# Reshaping a nanobody interface with nuclear transport factor 2

The starting design was a 126-residue nanobody (VHH) set against nuclear transport factor 2 from Candida/Metschnikowiaceae.

Target sequence: MSVDFNTVATEFCNFYYQQFDNDRSQLGNLYREQSMLTFETSQLQGSKDIVEKLAGLPFAKVAHRISTLDAQPASPQGDILVMVTGELLIDEEQNAQRYSQVFHLIPDGSSYYVFNDIFRLNYS

Starting nanobody sequence: DVQLVESGGGLVQAGGSLRLSCAASGFSLLYYNMYWGRQAPGKGREWVSGIRAGDGSTAYASSVKGRFTISRDNAKNTLYLQMNNLKPEDTALYYCVKEELRFGLPPSERRGLGYWGQGTQVTVSS

Predicted starting complex, target first:
């Protein structure tokens, strides 16, 4: 049986990576002042600092490809925990980088926002 | 399949009360915004009251605020509209609506998009 948190997580991740790969400077509406991003060794809080980090990443072209996506209720309150593993193609590199990413999604009107975001390149 | 089945409508005198129900199946009310809309004879659709996914916060059109109360029972997957102090201008076909998810879009036309029930008639006599 398909469950709604899987549907939400899938639609969110498809949107997120399409927007990230197209223009990551426009991701600010998905984060709030209380949101936190851990990107490799950097920890940032708030939509401004998070978007500045992402926009400042040293690549001109990027493409995310999802390999696996798992979702669970994060609590009984409708928030959702999402784990993604996948591949990241940067600029004209021939070899993809493998990554893992965790999102904690909170309902917000007709959308969800990211409360927690943890991104890690997988080296082994 | 998504289904929305409204009930509880009927004929009532002005000043009276009715409680509408919307039994939902094929999805959980916890993860989607829901609302009640209505359509009076010869008029367009009007948003009446909504309840948000997750925390269940509510909003009301000014014409019904203080008289109508939206609520939900997640265990029964049912949406309710308690209508008190009914007026003849409340006469309409009442629908419940499941809103579609819309990531990253500006809030231009938020109401009227989604899956609609068939409606339940409310008639308020003077």
């Amino acid at each position: 049986m398909s469950v709604d948190f899987n549907t939400v997580a899938t639609e969110f991740c498809n949107f997120y990576y399409q927007q990230f790969d197209n223009d990551r400077s426009q991701l600010g509406n998905l984060y709030r002042e209380q949101s936190m991003l851990t990107f490799e060794t950097s920890q940032l809080q708030g939509s401004k600092d998070i978007v500045e980090k992402l926009a400042g990443l040293p690549f001109a072209k990027v493409a995310h490809r999802i390999s696996t996506l798992d979702a669970q209720p994060a609590s009984p309150q409708g928030d959702i925990l999402v784990m993604v593993t996948g591949e990241l193609l940067i600029d004209e590199e021939q070899n993809a980088q493998r990554y893992s990413q965790v999102f904690h999604l909170i309902p917000d009107g007709s959308s969800y926002y990211v409360f927690n975001d943890i991104f890690r390149l997988n080296y082994s | 399949d998504v289904q929305l089945v409204e009930s509880g409508g009927g004929l009532v005198q002005a000043g009276g009360s009715l409680r509408l129900s919307c039994a939902a199946s094929g999805f959980s009310l916890l993860y989607y915004n829901m609302y009640w809309g209505r359509q009076a004879p010869g008029k367009g659709r009007e948003w009446v009251s909504g309840i948000r996914a997750g925390d269940g916060s509510t909003a009301y059109a000014s014409s019904v605020k203080g008289r109508f109360t939206i609520s939900r029972d997640n265990a029964k997957n049912t949406l309710y509209l308690q209508m008190n102090n009914l007026k003849p201008e409340d006469t309409a076909l009442y629908y419940c609506v499941k809103e579609e998810l819309r990531f990253g879009l500006p809030p231009s036309e938020r109401r009227g998009l989604g899956y609609w029930g068939q409606g339940t008639q409310v008639t308020v006599s003077s």

All structures and effects on binding described here were computed, and are plausible estimates rather than measurements. Residues are numbered sequentially along each chain, without an antibody numbering scheme.

In the nanobody's first binding loop, CDR1, Tyr31 lay against target Asp4, Phe5, Gly78 and Ile80. In CDR3, Leu101 and Phe103 rested on a largely hydrophobic surface formed by a target helix and the strand carrying Tyr112. Binder Asn33, Glu99 and Arg102 made hydrogen bonds to a target loop at Gly109 and Ser110. Each trial made one replacement in the parent, meaning the best design up to that point, and was judged against it.

## Trial 1: L101F

With L101F in CDR3, the nanobody was predicted to bind far worse, and leucine was retained. Leu101 had rested against target Val8 and Tyr112, whereas the variant could not be placed reliably. Phenylalanine is also hydrophobic, but its rigid ring may have been too large for the space between helix and strand.

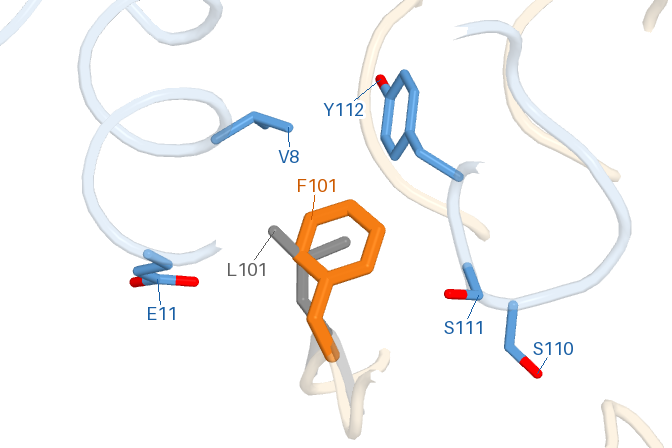
L101F is shown with the old side chain in gray, the new one in orange, and target Val8, Glu11, Ser110, Ser111 and Tyr112 in blue. Only one of the repeated predictions is pictured each time, with dashes for its possible hydrogen bonds; the description keeps to bonds found in a majority of the models.

## Trial 2: G54E

Predicted affinity fell sharply with G54E in CDR2, so the parent stood. Gly54 had only grazed target Gln77, Gly78 and Pro107, and no dependable arrangement emerged for the glutamate variant. A long, charged side chain may not have fitted where the backbone ran close to the target.

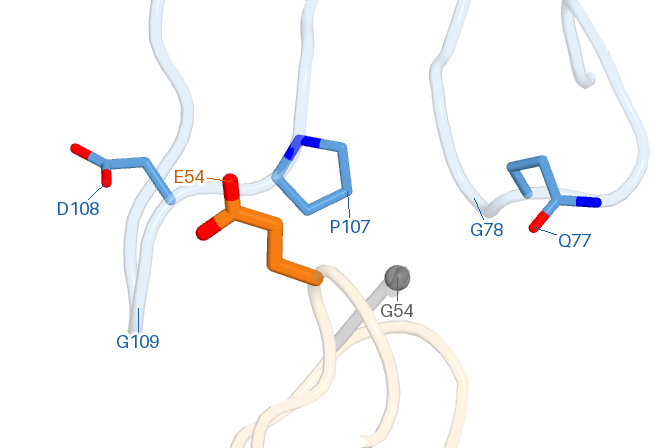
G54E is shown near target Gln77, Gly78, Pro107 and Asp108.

## Trial 3: F103Y

The CDR3 replacement F103Y weakened the modelled interaction and was dropped. Phe103 had contacted target Glu11, Phe12, Phe15, Ser111 and Tyr112. Tyrosine reached target Leu30 but lost Glu11 and Tyr112, suggesting that the ring shifted to accommodate its polar hydroxyl in a mostly nonpolar site.

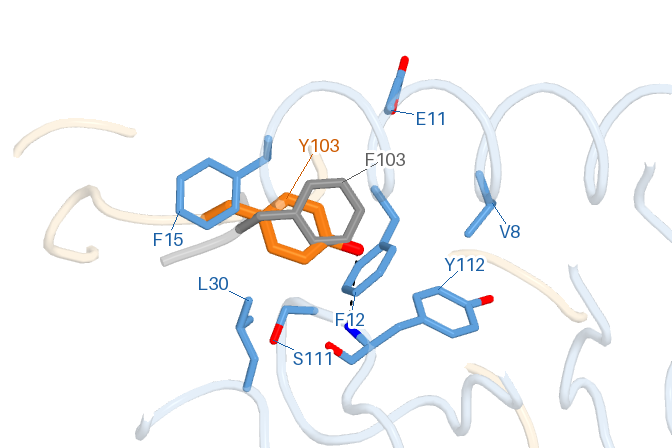
F103Y is shown among target Glu11, Phe12, Phe15, Leu30 and Tyr112.

## Trial 4: L30H

L30H in CDR1 was predicted to be damaging, and the parent was kept. Leu30 had leaned on target Gly78, but the position of the histidine variant was uncertain. Glycine lets a neighbouring side chain lie close to the backbone, and leucine perhaps covered this spot better than a polar imidazole ring could.

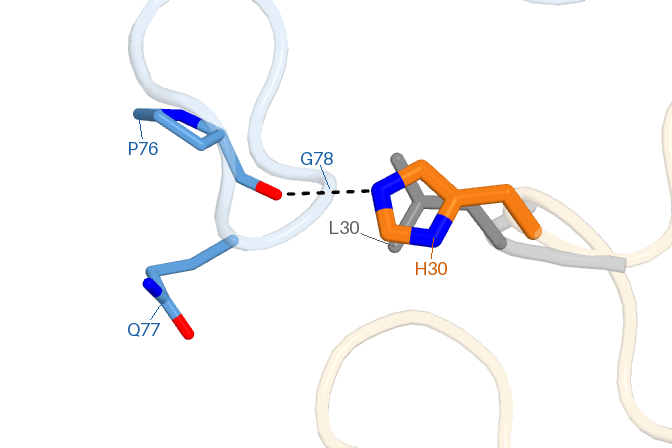
L30H is shown beside target Pro76, Gln77 and Gly78.

## Trial 5: G104K

The modelled interface deteriorated greatly with G104K in CDR3, which was discarded. Gly104 had made only glancing contact with target Phe15, and the lysine variant gave no trustworthy complex. The loop may have needed glycine's small size or backbone freedom to seat the adjacent binder Phe103.

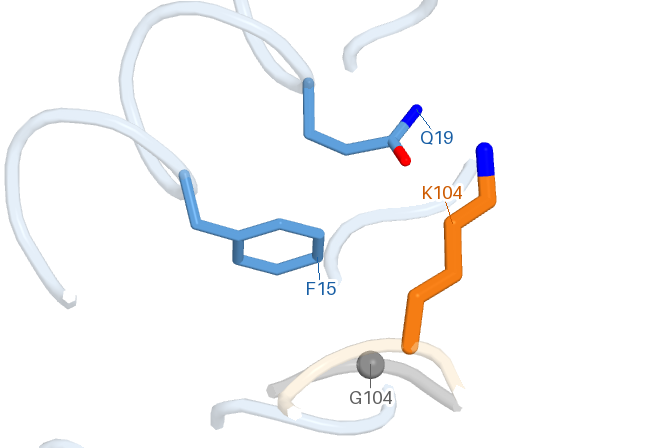
G104K is shown with target Phe15 and Gln19.

## Trial 6: A53N

The design carrying A53N in CDR2 was predicted to bind better and became the parent. Ala53 had scarcely reached target Pro107. Asparagine settled against both Pro107 and Gly109 and formed a hydrogen bond to the Gly109 backbone, while binder Asn33 lost its own bond to that backbone. Since the hydrogen bond effectively changed hands, the gain may have come from the closer fit of the amide side chain against the target loop.

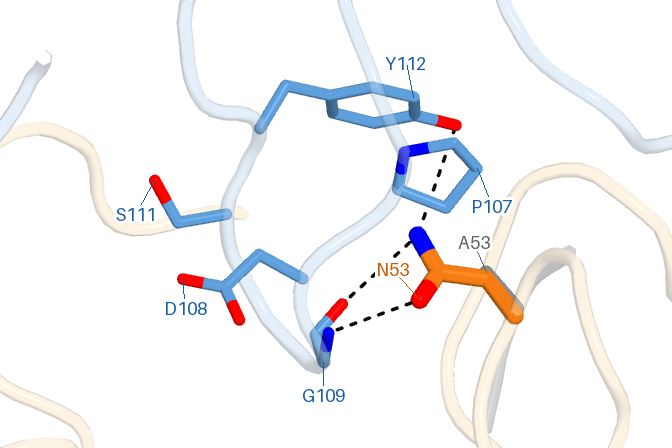
A53N is shown beside target Pro107, Asp108 and Gly109.

## Trial 7: N33T

Predicted affinity rose with N33T in CDR1, which was carried forward alongside A53N. In the parent, Asn33 still touched target Gly109 but no longer bonded to it. Threonine kept the contact and restored a hydrogen bond to the Gly109 backbone. Its hydroxyl sits closer to the main chain than asparagine's amide does, which probably suited the space left beside binder Asn53. One replacement can thus change what is useful at a nearby position.

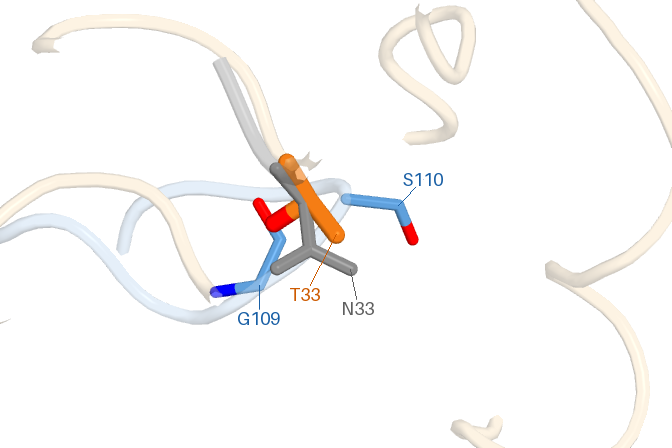
N33T is shown with target Gly109 and Ser110.

## Trial 8: Y32R

Y32R in CDR1 was predicted to be advantageous and joined A53N and N33T in the parent. Tyr32 had simply rested against target Asp4, whereas arginine formed a salt bridge with it. Binder Ser28 also gained close contact with the same aspartate. A positive guanidinium group complements a carboxylate in a way that a neutral ring cannot, which plausibly accounted for the gain.

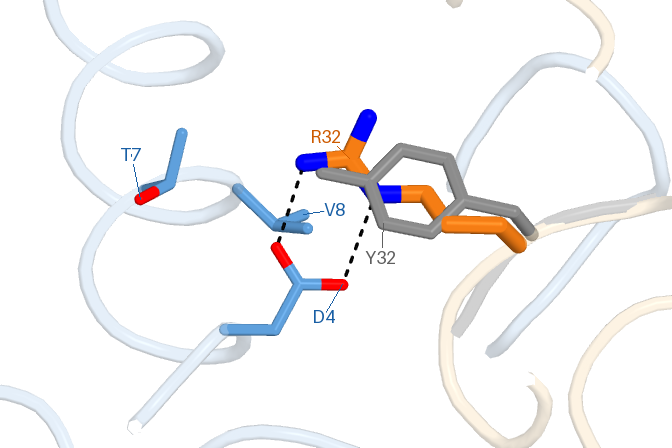
Y32R is shown near target Asp4, Thr7 and Val8.

## Trial 9: R52S

The modelled interaction became weaker with R52S in CDR2, so arginine stayed. Arg52 had formed a salt bridge with target Asp108, while the short serine merely brushed Gly109. Elsewhere, binder Ser28 lost its hold on target Asp4. New contacts, from binder Phe27 to target Asp4 and from binder Asn53 to the target Ser111 backbone, apparently did not compensate.

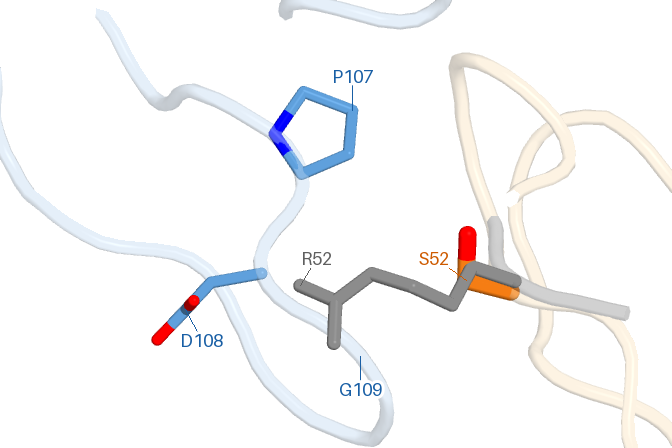
R52S is shown beside target Pro107, Asp108 and Gly109.

## Trial 10: T33L

T33L was predicted to be severely damaging and was not adopted. Leucine still touched target Gly109, but its hydrocarbon side chain could not make threonine's hydrogen bond to the backbone. Binder Asn53 also lost its close fit against Gly109, so the extra bulk may have disturbed the neighbouring loop.

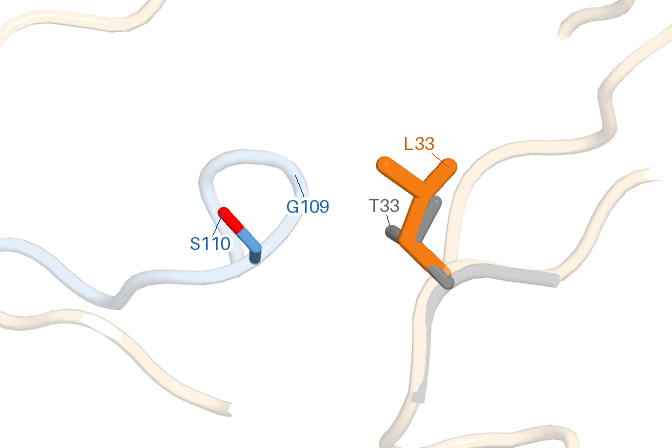
T33L is shown with target Gly109 and Ser110.

## Trial 11: F103L

Predicted affinity fell steeply with F103L, leaving the parent unchanged. Leucine kept target Phe12, Phe15 and Ser111 but lost Glu11 and Tyr112. Binder Leu101 picked up Glu11, while binder Ser28 and Thr33 fitted less closely against target Asp4 and Gly109, respectively. A smaller aliphatic group seemed unable to span this aromatic patch as the flat ring had.

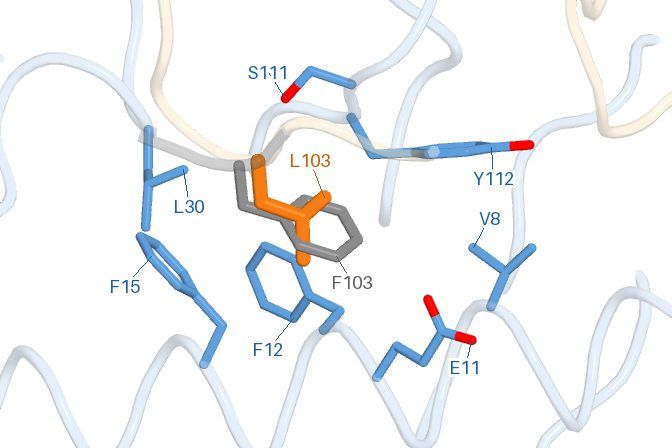
F103L is shown among target Glu11, Phe12, Phe15, Ser111 and Tyr112.

## Trial 12: Y31R

The Y31R variant in CDR1 was predicted to bind much worse and was set aside. Tyr31 had nestled among target Asp4, Phe5, Gly78 and Ile80, with its backbone hydrogen-bonded to target Tyr112. The variant could not be positioned with confidence. Although Asp4 offered an opposite charge, the nonpolar Phe5 and Ile80 probably made poor surroundings for arginine.

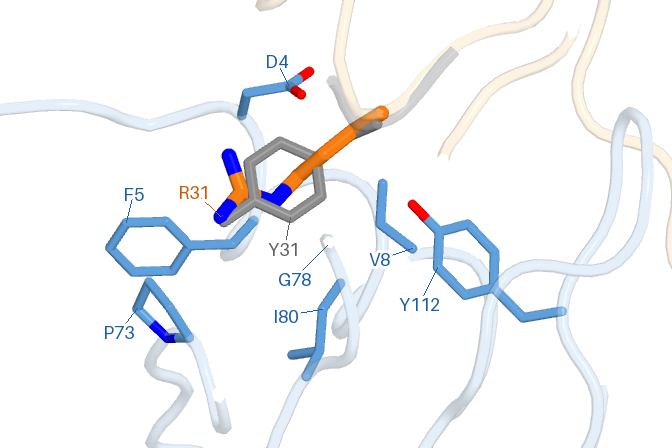
Y31R is shown among target Asp4, Phe5, Gly78, Ile80 and Tyr112.

## Trial 13: R52H

With R52H, the modelled interface deteriorated markedly, and Arg52 was retained. Histidine lay against target Gly109 but did not reproduce the salt bridge to Asp108. Target Ser111 gained a hydrogen bond from the backbone of binder Arg102 and lost its contact with binder Arg110. Being shorter and mostly uncharged at neutral pH, histidine was presumably a poor partner for the aspartate.

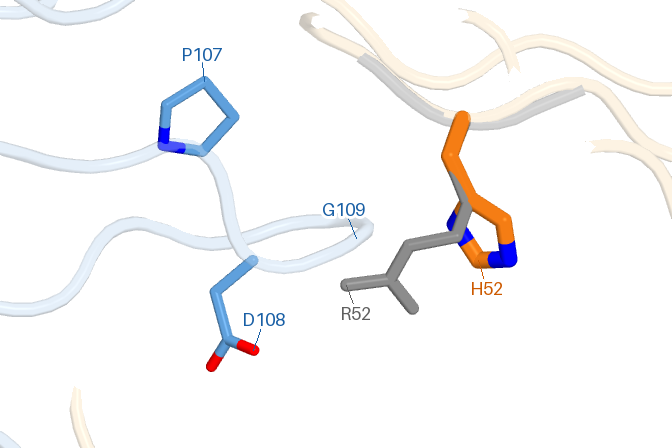
R52H is shown near target Pro107, Asp108 and Gly109.

## Trial 14: F103I

F103I made the modelled interaction far weaker and was rejected. Isoleucine held the target helix at Glu11, Phe12 and Phe15 but lost the strand residues Ser111 and Tyr112. The backbone of binder Gly104 gained a hydrogen bond to Ser111, while binder Ser28 let go of target Asp4. Tyrosine, leucine and isoleucine had each lost Tyr112, which suggested that phenylalanine's value lay in reaching it and the helix together.

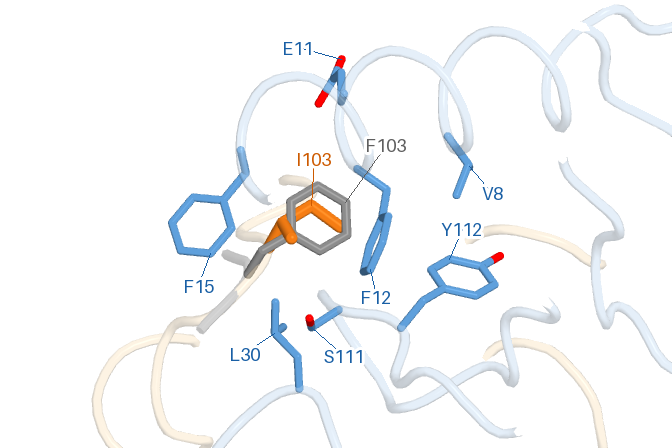
F103I is shown among target Glu11, Phe12, Phe15, Ser111 and Tyr112.

## Trial 15: R52Y

A large fall in predicted affinity followed R52Y, and the parent was kept. Tyrosine lay along target Gly109 and Ser110, giving up the salt bridge to Asp108. Nearby contacts rearranged: binder Thr33 shifted its packing from Gly109 to Ser110, and binder Asn53 moved its hydrogen bond from Gly109 to target Ser111. As with serine and histidine, added contacts did not appear to replace the charge pair.

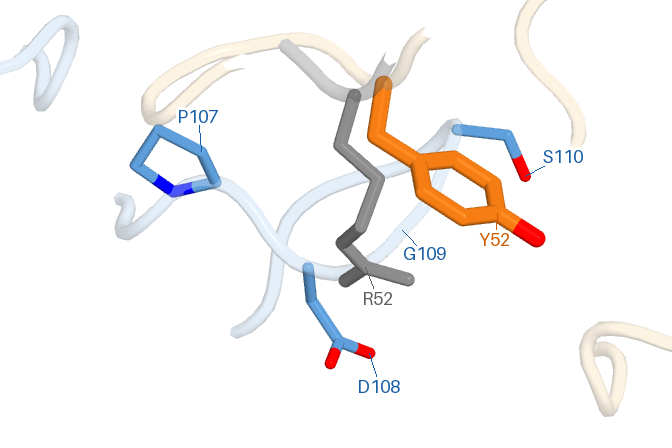
R52Y is shown beside target Pro107, Asp108, Gly109 and Ser110.

## Trial 16: R110Q

The nanobody with R110Q in CDR3 was predicted to bind worse, so arginine remained. Binder Arg110 had touched target Ser111 and engaged Asp108 through both a salt bridge and a hydrogen bond to its backbone, despite lying near the target's own Arg32. Glutamine instead hydrogen-bonded to target Ser110. Relief from the like charge was apparently worth less than the hold on Asp108.

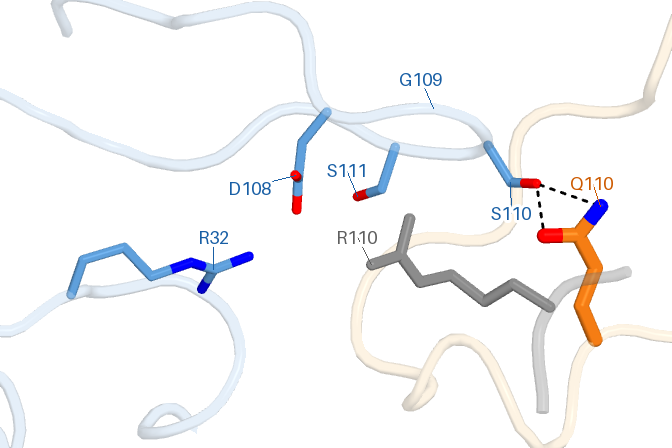
R110Q is shown with target Arg32, Asp108, Ser110 and Ser111.

## Trial 17: Y31F

Y31F was predicted to be damaging, and tyrosine was retained. Phenylalanine preserved all the contacts of Tyr31 and added target Pro73, while the backbone of binder Arg102 gained a hydrogen bond to target Ser111. These contacts did not explain the outcome, although the comparison suggested some role for the tyrosine hydroxyl.

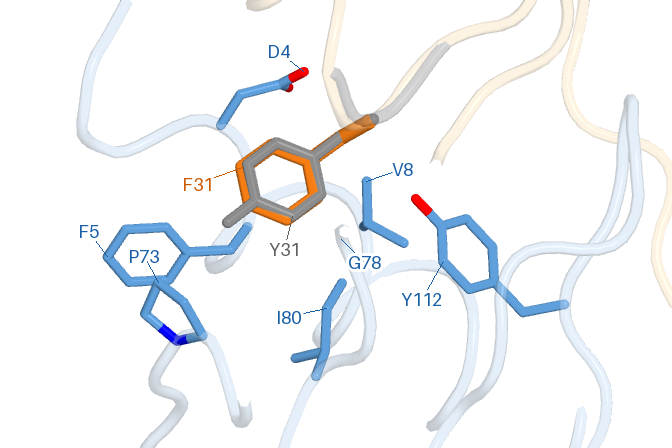
Y31F is shown among target Asp4, Phe5, Pro73, Gly78 and Ile80.

## The final design

The best design carried Y32R+N33T+A53N. It was predicted to bind far better than the starting nanobody, and its interface was modelled with confidence.

Final nanobody sequence: DVQLVESGGGLVQAGGSLRLSCAASGFSLLYRTMYWGRQAPGKGREWVSGIRNGDGSTAYASSVKGRFTISRDNAKNTLYLQMNNLKPEDTALYYCVKEELRFGLPPSERRGLGYWGQGTQVTVSS

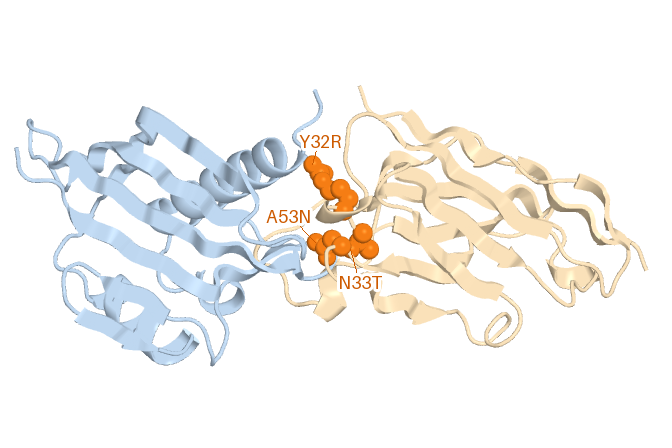
The whole final complex is shown with the target in pale blue, the binder in pale orange, and the side chains of Y32R+N33T+A53N as orange spheres.

## What this target wants from a binder

On the target's hydrophobic surfaces, the predictions favored closely matched shapes: binder Tyr31 against target Phe5 and Ile80, binder Leu101 against target Val8 and Tyr112, and binder Phe103 reaching from target Phe12 and Phe15 to Tyr112. At the acidic sites they favored arginine, with binder position 32 facing target Asp4 and positions 52 and 110 facing target Asp108. Along the backbone of target Gly109, they favored compact hydrogen-bonding side chains, namely binder Thr33 and Asn53.

The predictions argued against removing either arginine near target Asp108, or placing long, charged side chains at binder Gly54 and Gly104. They also disfavored histidine at binder position 30, arginine at 31 and leucine at 33. Even conservative replacements of binder Tyr31, Leu101 and Phe103 lowered predicted affinity, so hydrophobic character alone did not appear to be enough at those positions.